Client: My target is the type IV secretion protein Rhs from Gammaproteobacteria, possibly just one domain of it: MTLEQDVLSDMDGFSPRPIIINEWEPVADILSEAFQWKGSKIDWDSLLRHVVRPIKFDSMQVDFDVKEFIKDSGLYEFLNKKDKIYYINDSSLDFAVSLDPKIFLEFVGYVIHNIPQHHYFFDESAKWCLAITSEGYIDFGVRN

The starting design is a 70-residue minibinder: MEDFDYDKEYTLPLSGGRTAFIYNEEQESGDPDDDLVVVEVTDPDGNVDLHAQFRKYADEELAKLLRRIQ

The predicted pose of the binder on its target:
């Protein structure tokens, strides 16, 4: 069974279930067109606000540290019960995911343990982005 | 309301033995409107726990961050 097949199967464990978007390029364009980039990474220094911390994926505290970072970053101020959150993985998946905000933190925990490479979360406004990188950083940024 | 003097550096004790260091960072442009306010939180061992930076004139967002990380 492929990674993508495992991920699709695991979506049944969420309520509400994440929505799979097979045409991922238009979703990725929302992110790529809104932010400035230094090579393959967002130019965090160009933003109105940027918060970052190191994380260790093999730490017993990683889920707690990610949860506390998301709270400390102010990300929750951008979430509305009616909004959707988009997820794009860098190179490991050929689809995008749309999430209900209610399962956002649970889904973040899922991807950091089950999907390699880089993770990007944002919404259709593209005013903010949460990125979790394989190098061991979690970044949150807000643009003008 | 918290008023920040952008010419000063601040040290703020936080819970759990952490420390927040707050300072202004000038950018290569030399334009004061490009300056960033940095908040750097270290744990008791001196390791960076959190690094945040804000465009100048984002005082409300800075104050919100400082309240959240207590």
């Amino acid at each position: 069974m492929t990674l993508e097949q495992d991920v699709l199967s695991d979506m049944d464990g969420f309520s509400p279930r994440p929505i799979i978007i097979n045409e991922w390029e238009p979703v990725a364009d929302i992110l790529s067109e809104a932010f400035q980039w230094k090579g393959s990474k967002i130019d965090w220094d160009s933003l109105l606000r940027h918060v970052v911390r190191p994380i260790k994926f093999d730490s017993m505290q990683v889920d707690f540290d990610v949860k506390e970072f998301i709270k400390d970053s102010g990300l929750y101020e951008f979430l509305n019960k009616k909004d959707k959150i988009y997820y794009i993985n860098d190179s490991s998946l050929d689809f995008a995911v749309s999430l209900d905000p209610k399962i956002f933190l649970e889904f973040v925990g899922y991807v950091i343990h089950n999907i390699p490479q880089h993770h990007y979360f944002f919404d259709e406004s593209a005013k903010w982005c949460l990125a979790i990188t394989s190098e061991g950083y979690i970044d949150f940024g807000v643009r003008n | 309301m918290e008023d920040f003097d952008y010419d000063k550096e601040y040290t703020l004790p936080l819970s759990g033995g952490r420390t927040a260091f707050i300072y202004n960072e000038e950018q290569e442009s030399g334009d004061p409107d490009d300056d960033l306010v940095v908040v750097e939180v270290t744990d008791p061992d001196g390791n960076v726990d959190l690094h945040a930076q804000f465009r100048k004139y984002a005082d409300e967002e800075l104050a919100k961050l400082l309240r959240r990380i207590q």

Where does it sit?

Consultant: Along a target strand running from Leu48 to Pro54, and against nearby target residues including Asp45, Asp72 and Glu77. The binder's fourth strand pairs with that strand, while its helix faces the target's Asp72 and Glu77. All structures and binding effects here are computed predictions, not measurements.

Client: True or false: swapping the binder's His51 to Glu weakens binding.

Consultant: False; predicted binding barely shifts. This fourth-strand position keeps its backbone hydrogen bond with target Val52 but stops packing against it, which suggests that packing matters little. We keep the starting design.

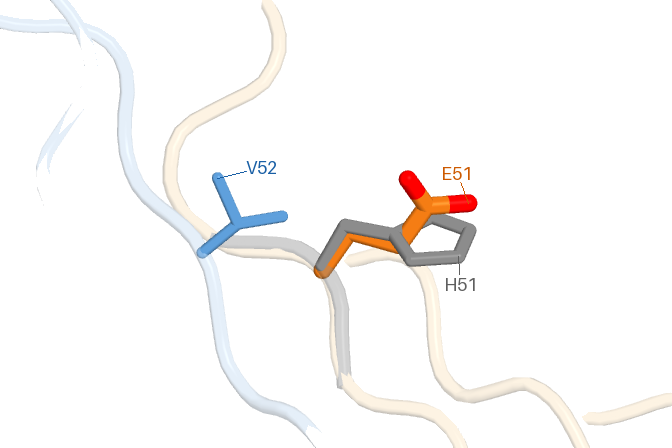
His51 to Glu beside target Val52, with the old side chain gray, the new one orange and target residues blue. In every panel, a dashed line is a polar contact in that particular model; the description keeps to bonds found in a majority of the models.

Client: Does Asp49 to Leu, with Glu61 to Asn, compromise binding?

Consultant: Yes, severely, in the prediction. The swaps remove two salt bridges, from binder Asp49 to target Arg53 and from binder Glu61 to target Arg49. No reliable pose emerges, and I can't apportion the blame.

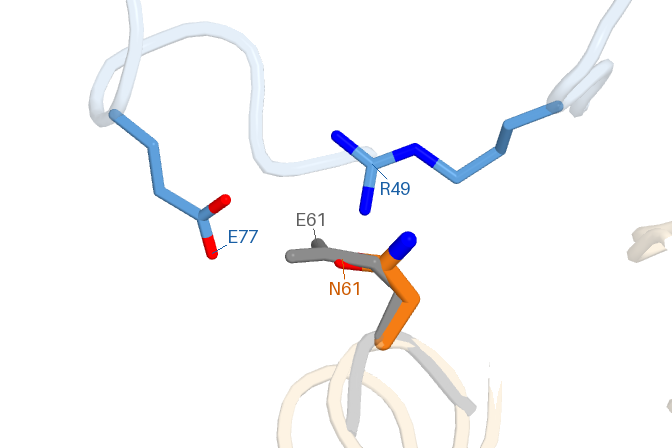
Glu61 to Asn, with target Arg49 and Glu77.

Client: Pick the word for binding with Phe54 to Tyr: stronger or weaker?

Consultant: Weaker, as modelled. Binder Phe54 rests against target Arg49. With Tyr the pose shifts, and the new residue hydrogen-bonds to the backbone of target His113 and touches its neighbours Asn114 and Pro116. Several fourth-strand contacts disappear, so the added hydroxyl may favor a poorer placement.

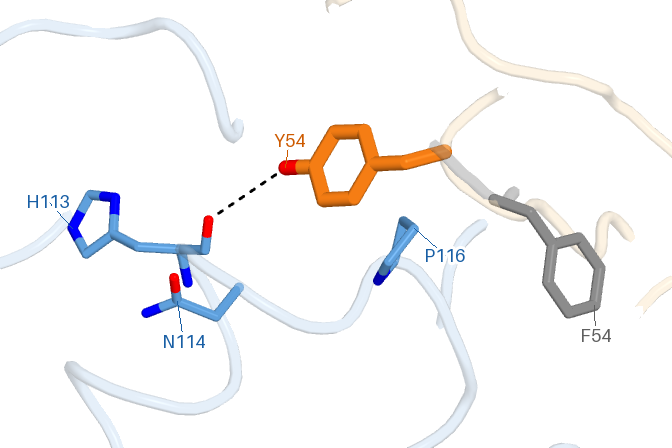
Phe54 to Tyr, with the old binder laid onto the new pose near target His113, Asn114 and Pro116.

Client: After Asp49 to Asn and Leu50 to Tyr, does the binder attach better?

Consultant: No, it is predicted to attach far less well, with no dependable placement. Asn lacks the charge that pairs with target Arg53, and Tyr may be too bulky where Leu meets target Val51 and Phe69. Either could be responsible.

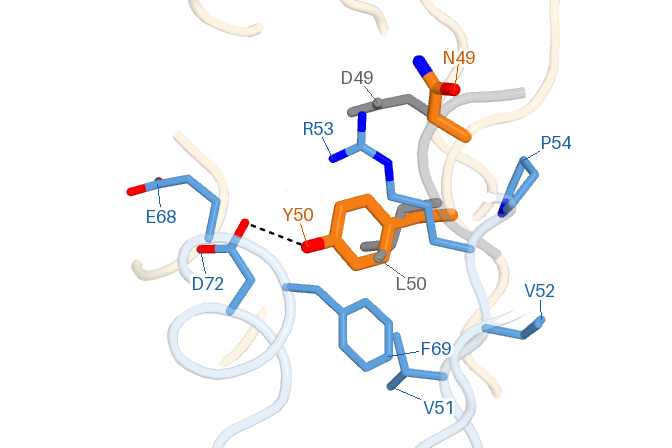
Leu50 to Tyr and Asp49 to Asn, near target Val51, Arg53 and Phe69.

Client: Characterise the effect of Leu50 to Gln with Arg55 to Asn.

Consultant: Very unfavorable: computed binding suffers and the pose is uncertain. Gln puts a polar group at a hydrophobic contact, while Asn probably can't match Arg's reach to the backbone of target Ser46 and Leu47.

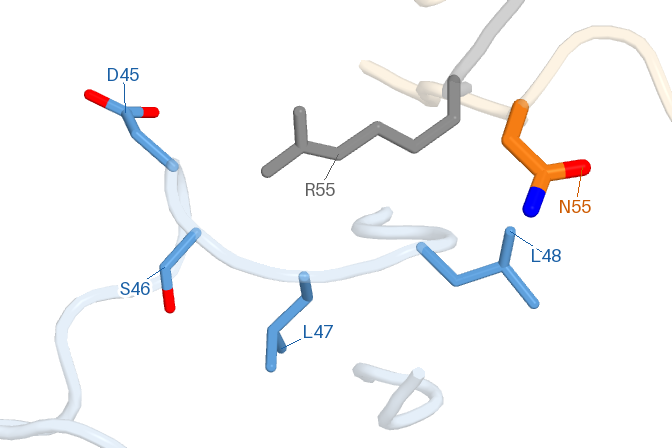
Arg55 to Asn, with target Asp45, Ser46, Leu47 and Leu48.

Client: True or false: Asp49 to Thr with Gln53 to Met makes a weaker binder.

Consultant: True, it is predicted to be much weaker. Thr gives up the salt bridge to target Arg53, and Met can't replace Gln's side-chain hydrogen bond to target Asp45. This candidate has no trustworthy pose to inspect.

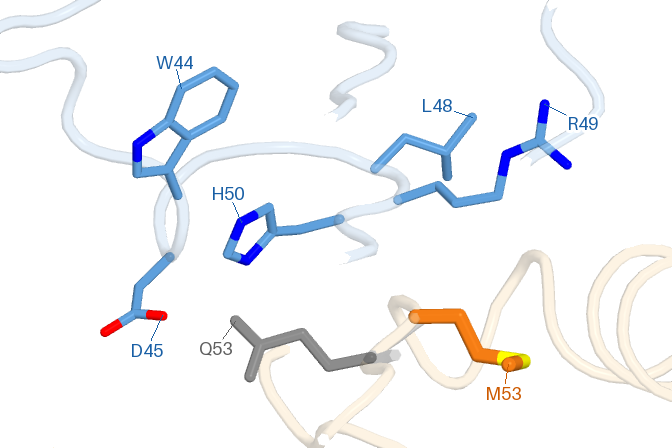
Gln53 to Met, laid onto the earlier design's pose near target Asp45 and His50.

Client: Does Asp49 to Thr with Leu65 to Phe compromise binding?

Consultant: No, it's a predicted improvement, and this becomes the working design. On the binder's helix, Leu65 only grazes target Asp72, whereas Phe packs against target Val51. Thr keeps only a faint contact with target Arg53, so the new hydrophobic packing plausibly outweighs the lost salt bridge. That also casts suspicion on Met in the previous candidate.

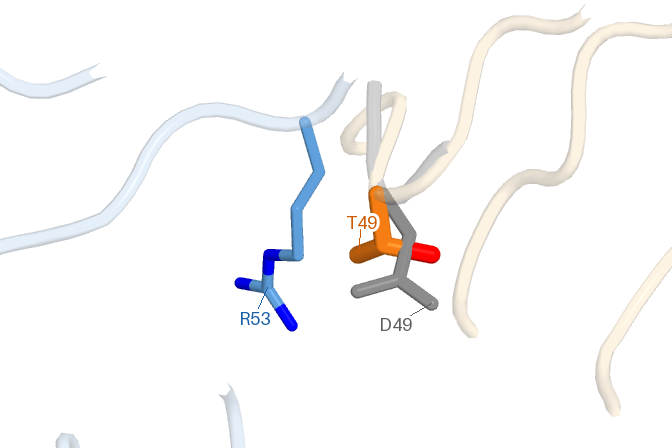
Asp49 to Thr beside target Arg53.

Client: Stronger or weaker with Arg68 to Asp?

Consultant: Much weaker, by prediction. From the binder's helix, Arg68 lies against target Asp72 and Gly74 and forms a salt bridge with target Glu77. Asp loses those contacts and brings a negative charge near that glutamate, probably repelling it.

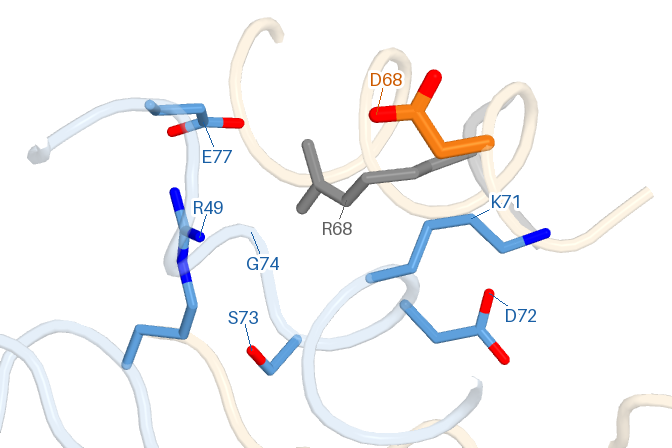
Arg68 to Asp, near target Asp72, Gly74 and Glu77.

Client: Does the binder attach better after Phe54 to Asn?

Consultant: No, expected binding is far poorer, and no convincing pose remains. A small polar amide seems a poor substitute for the ring lying against target Arg49, whose long side chain offers a nonpolar stretch.

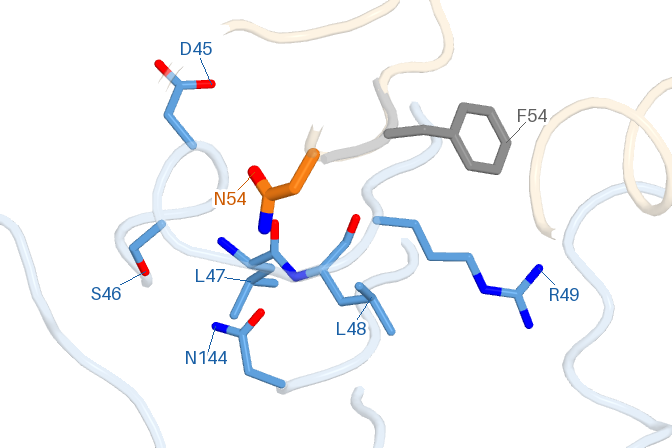
Phe54 to Asn, laid onto the earlier design's pose near target Leu48 and Arg49.

Client: How would you characterise Gln53 to Ser?

Consultant: Favorable: modelled binding improves, and Ser joins the working design. The backbone hydrogen bond with target His50 stays. The bond to target Asp45 goes, but binder Leu36 now packs against that residue, so a smaller side chain may let the surfaces settle closer.

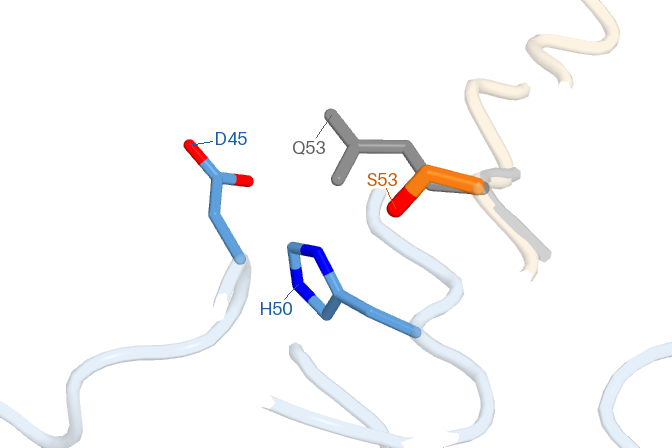
Gln53 to Ser, with target Asp45 and His50.

Client: True or false: Glu26 to Pro with Phe54 to Ile weakens binding.

Consultant: False, predicted binding strengthens, and both swaps carry forward. Ile keeps the packing against target Arg49, and its branched shape generally suits strands. Binder position 26 makes no lasting target contact either way, though Pro might stiffen its loop. Neither swap can take sole credit.

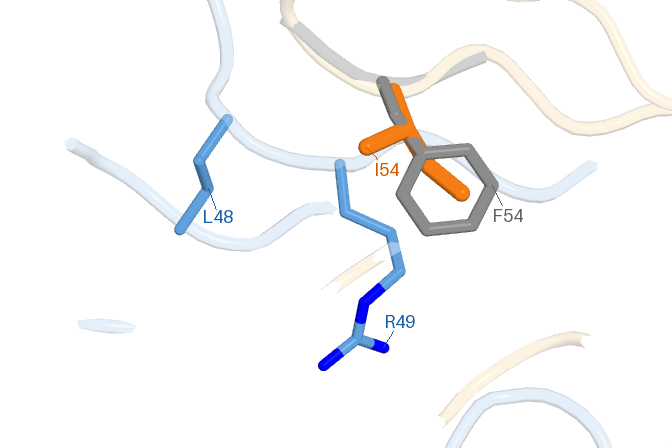
Phe54 to Ile, with target Leu48 and Arg49.

Client: Does His51 to Tyr with Phe65 to Val compromise the working design?

Consultant: Yes, computed binding falls sharply. Tyr keeps the same contacts with target Val52 as His. Val touches target Arg49 in place of target Val51, and the binder's Ile54 and Ile69 lose their packing too.

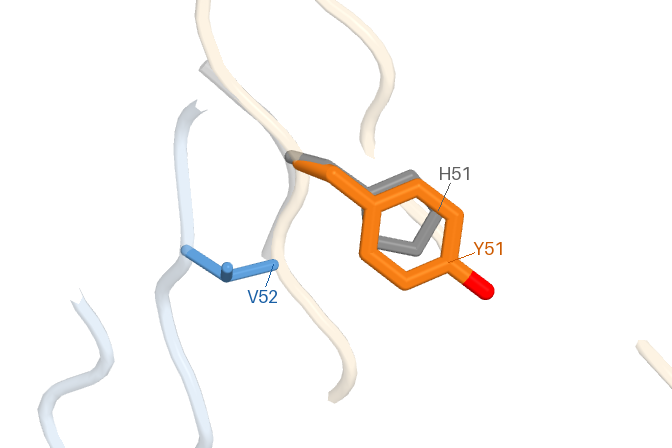
His51 to Tyr beside target Val52.

Client: And His51 to Tyr alone: stronger or weaker?

Consultant: Neither; the prediction is about equal, so His stays. The contacts with target Val52 persist. This points to Phe65 to Val as the previous candidate's problem, probably because Val is too short to reach target Val51.

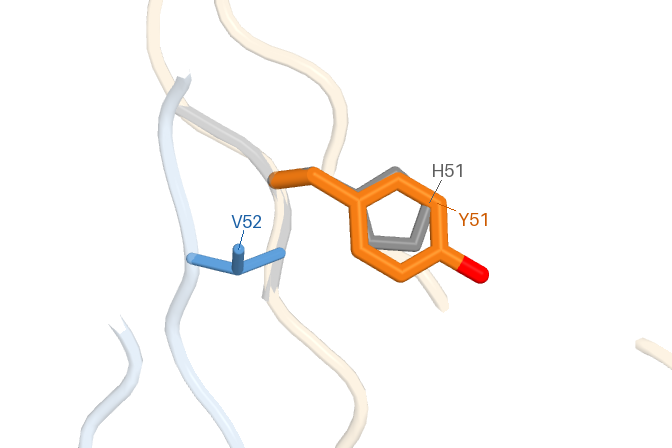
His51 to Tyr as a single swap, with target Val52.

Client: Does the binder attach better after Arg68 to Glu?

Consultant: No, far less well in the model. Glu still touches target Gly74, but the salt bridge with target Glu77 becomes a meeting of like charges. Both acidic replacements fare badly, which suggests that extra length can't offset a negative charge here.

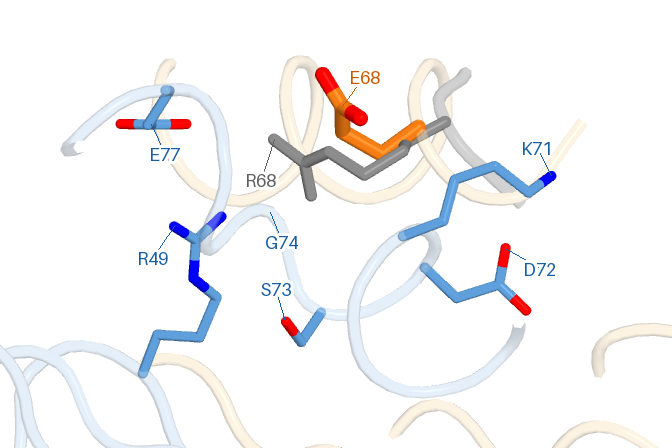
Arg68 to Glu, near target Asp72, Gly74 and Glu77.

Client: Characterise Val48 to Ala together with His51 to Glu.

Consultant: Neutral: predicted binding is essentially unaltered, and neither is kept. Binder Val48, in a loop, only brushes target Pro54, so Ala has little to lose. Glu again preserves the backbone bond to target Val52.

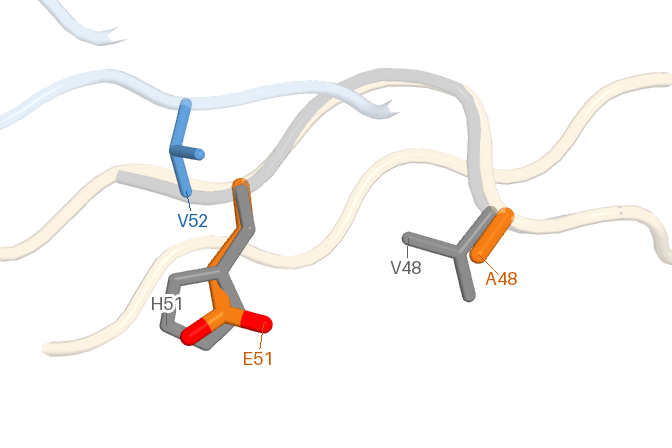
His51 to Glu and Val48 to Ala, with target Val52.

Client: True or false: Ser53 to Met weakens binding.

Consultant: True, and the predicted loss is large. Ser pairs through its backbone with target His50, while the Met candidate has no credible pose. Crowding may contribute, though the similarly sized Gln is tolerated, perhaps because it can hydrogen-bond to target Asp45.

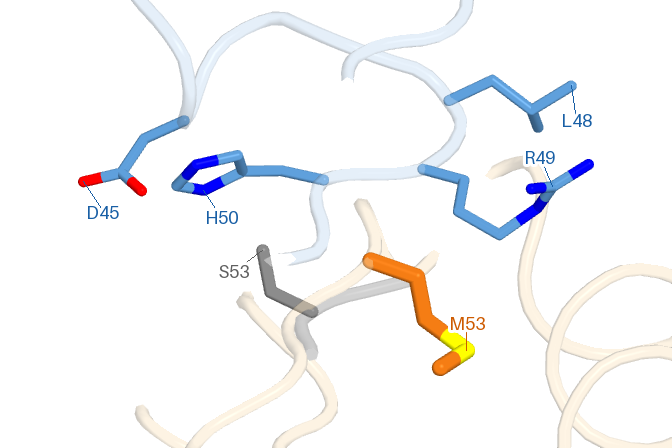
Ser53 to Met, laid onto the earlier design's pose near target Asp45 and His50.

Client: Does Ala52 to Val with Arg55 to Glu compromise binding?

Consultant: Yes, heavily, as computed. Glu keeps the backbone pairing with target Leu48 and gains a hydrogen bond to target Asn144, but loses Arg's bonds to the backbone of target Asp45 and Ser46. Val touches target Val51 as Ala does, yet binder Phe65 loses its contact there, possibly crowded out. Either swap could explain the drop.

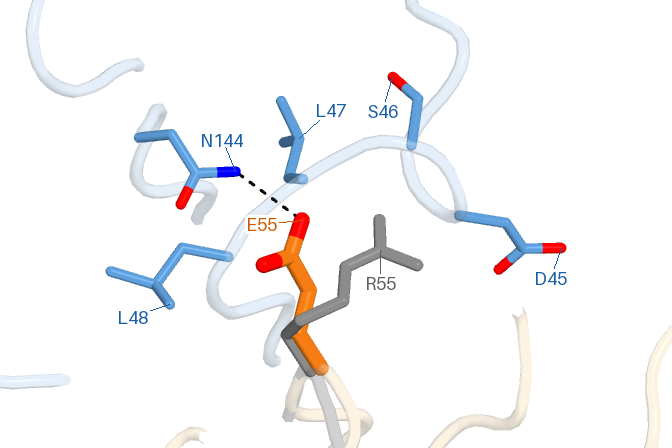
Arg55 to Glu, near target Asp45, Ser46, Leu48 and Asn144.

Client: Stronger or weaker with Glu61 to Met and Arg68 to Ser?

Consultant: Far weaker, the prediction says. Met lies against target Leu48 and Arg49, and Ser hydrogen-bonds to the backbone of target Asp72. Those contacts apparently can't replace the salt bridges these helix positions make with target Arg49 and Glu77.

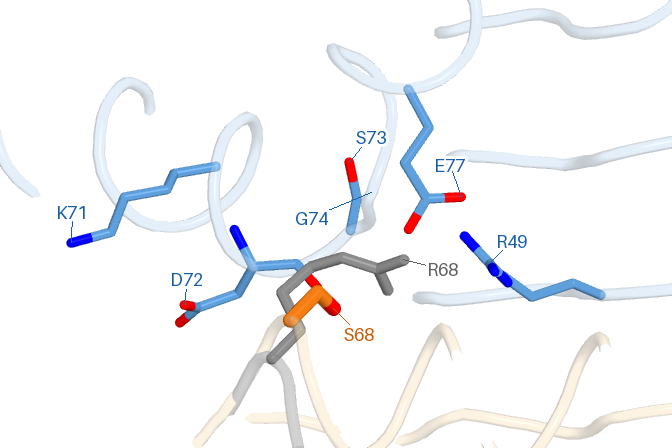
Arg68 to Ser, near target Arg49, Asp72 and Glu77.

Client: After Phe21 to Leu, does the binder attach better?

Consultant: No, it is expected to attach about as before. Neither residue makes a sustained target contact from this spot on the binder's second strand, and Phe stays.

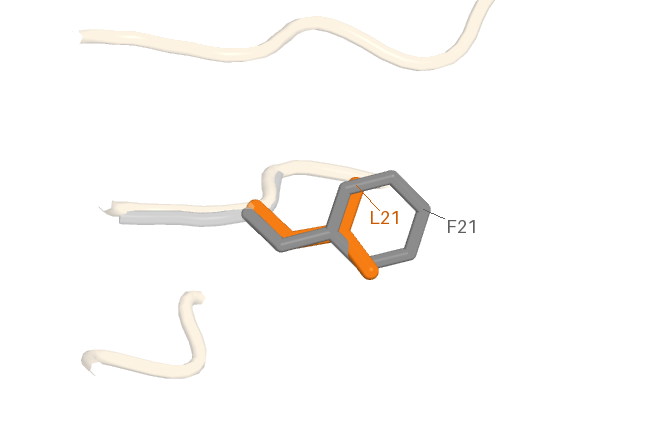
Phe21 to Leu, with no target residue close enough to draw.

Client: Which design comes out best overall?

Consultant: The one carrying Glu26 to Pro, Asp49 to Thr, Gln53 to Ser, Phe54 to Ile and Leu65 to Phe. Its predicted binding is far better than the starting design's, and its interface is modelled with confidence.

Its sequence is: MEDFDYDKEYTLPLSGGRTAFIYNEPQESGDPDDDLVVVEVTDPDGNVTLHASIRKYADEELAKFLRRIQ

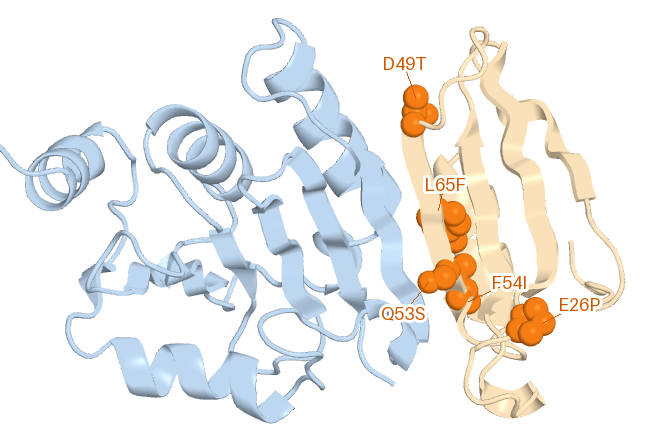
The final complex, with the target pale blue, the binder pale orange and side chains that differ from the start as orange spheres.

Client: So what does this target want from a binder?

Consultant: The predictions favor a strand whose positions 51, 53 and 55 pair through the backbone with target Val52, His50 and Leu48. Binder position 51 accepts His, Glu or Tyr, position 53 does best with small Ser, and position 54 suits hydrophobic Ile or Phe against target Arg49. They also favor covering target Val51 with the binder's Leu50, Ala52 and a large Phe65, and retaining binder Arg55, although the evidence for positions 50, 52 and 55 comes only from paired swaps.

On the helix, they favor complementary charges: binder Glu61 against target Arg49, and binder Lys64 and Arg68 against target Glu77, with the clearest support for Arg68. In the binder, they argue against an acidic residue at 68, Met at 53, Asn or Tyr at 54, and shrinking 65 to Val.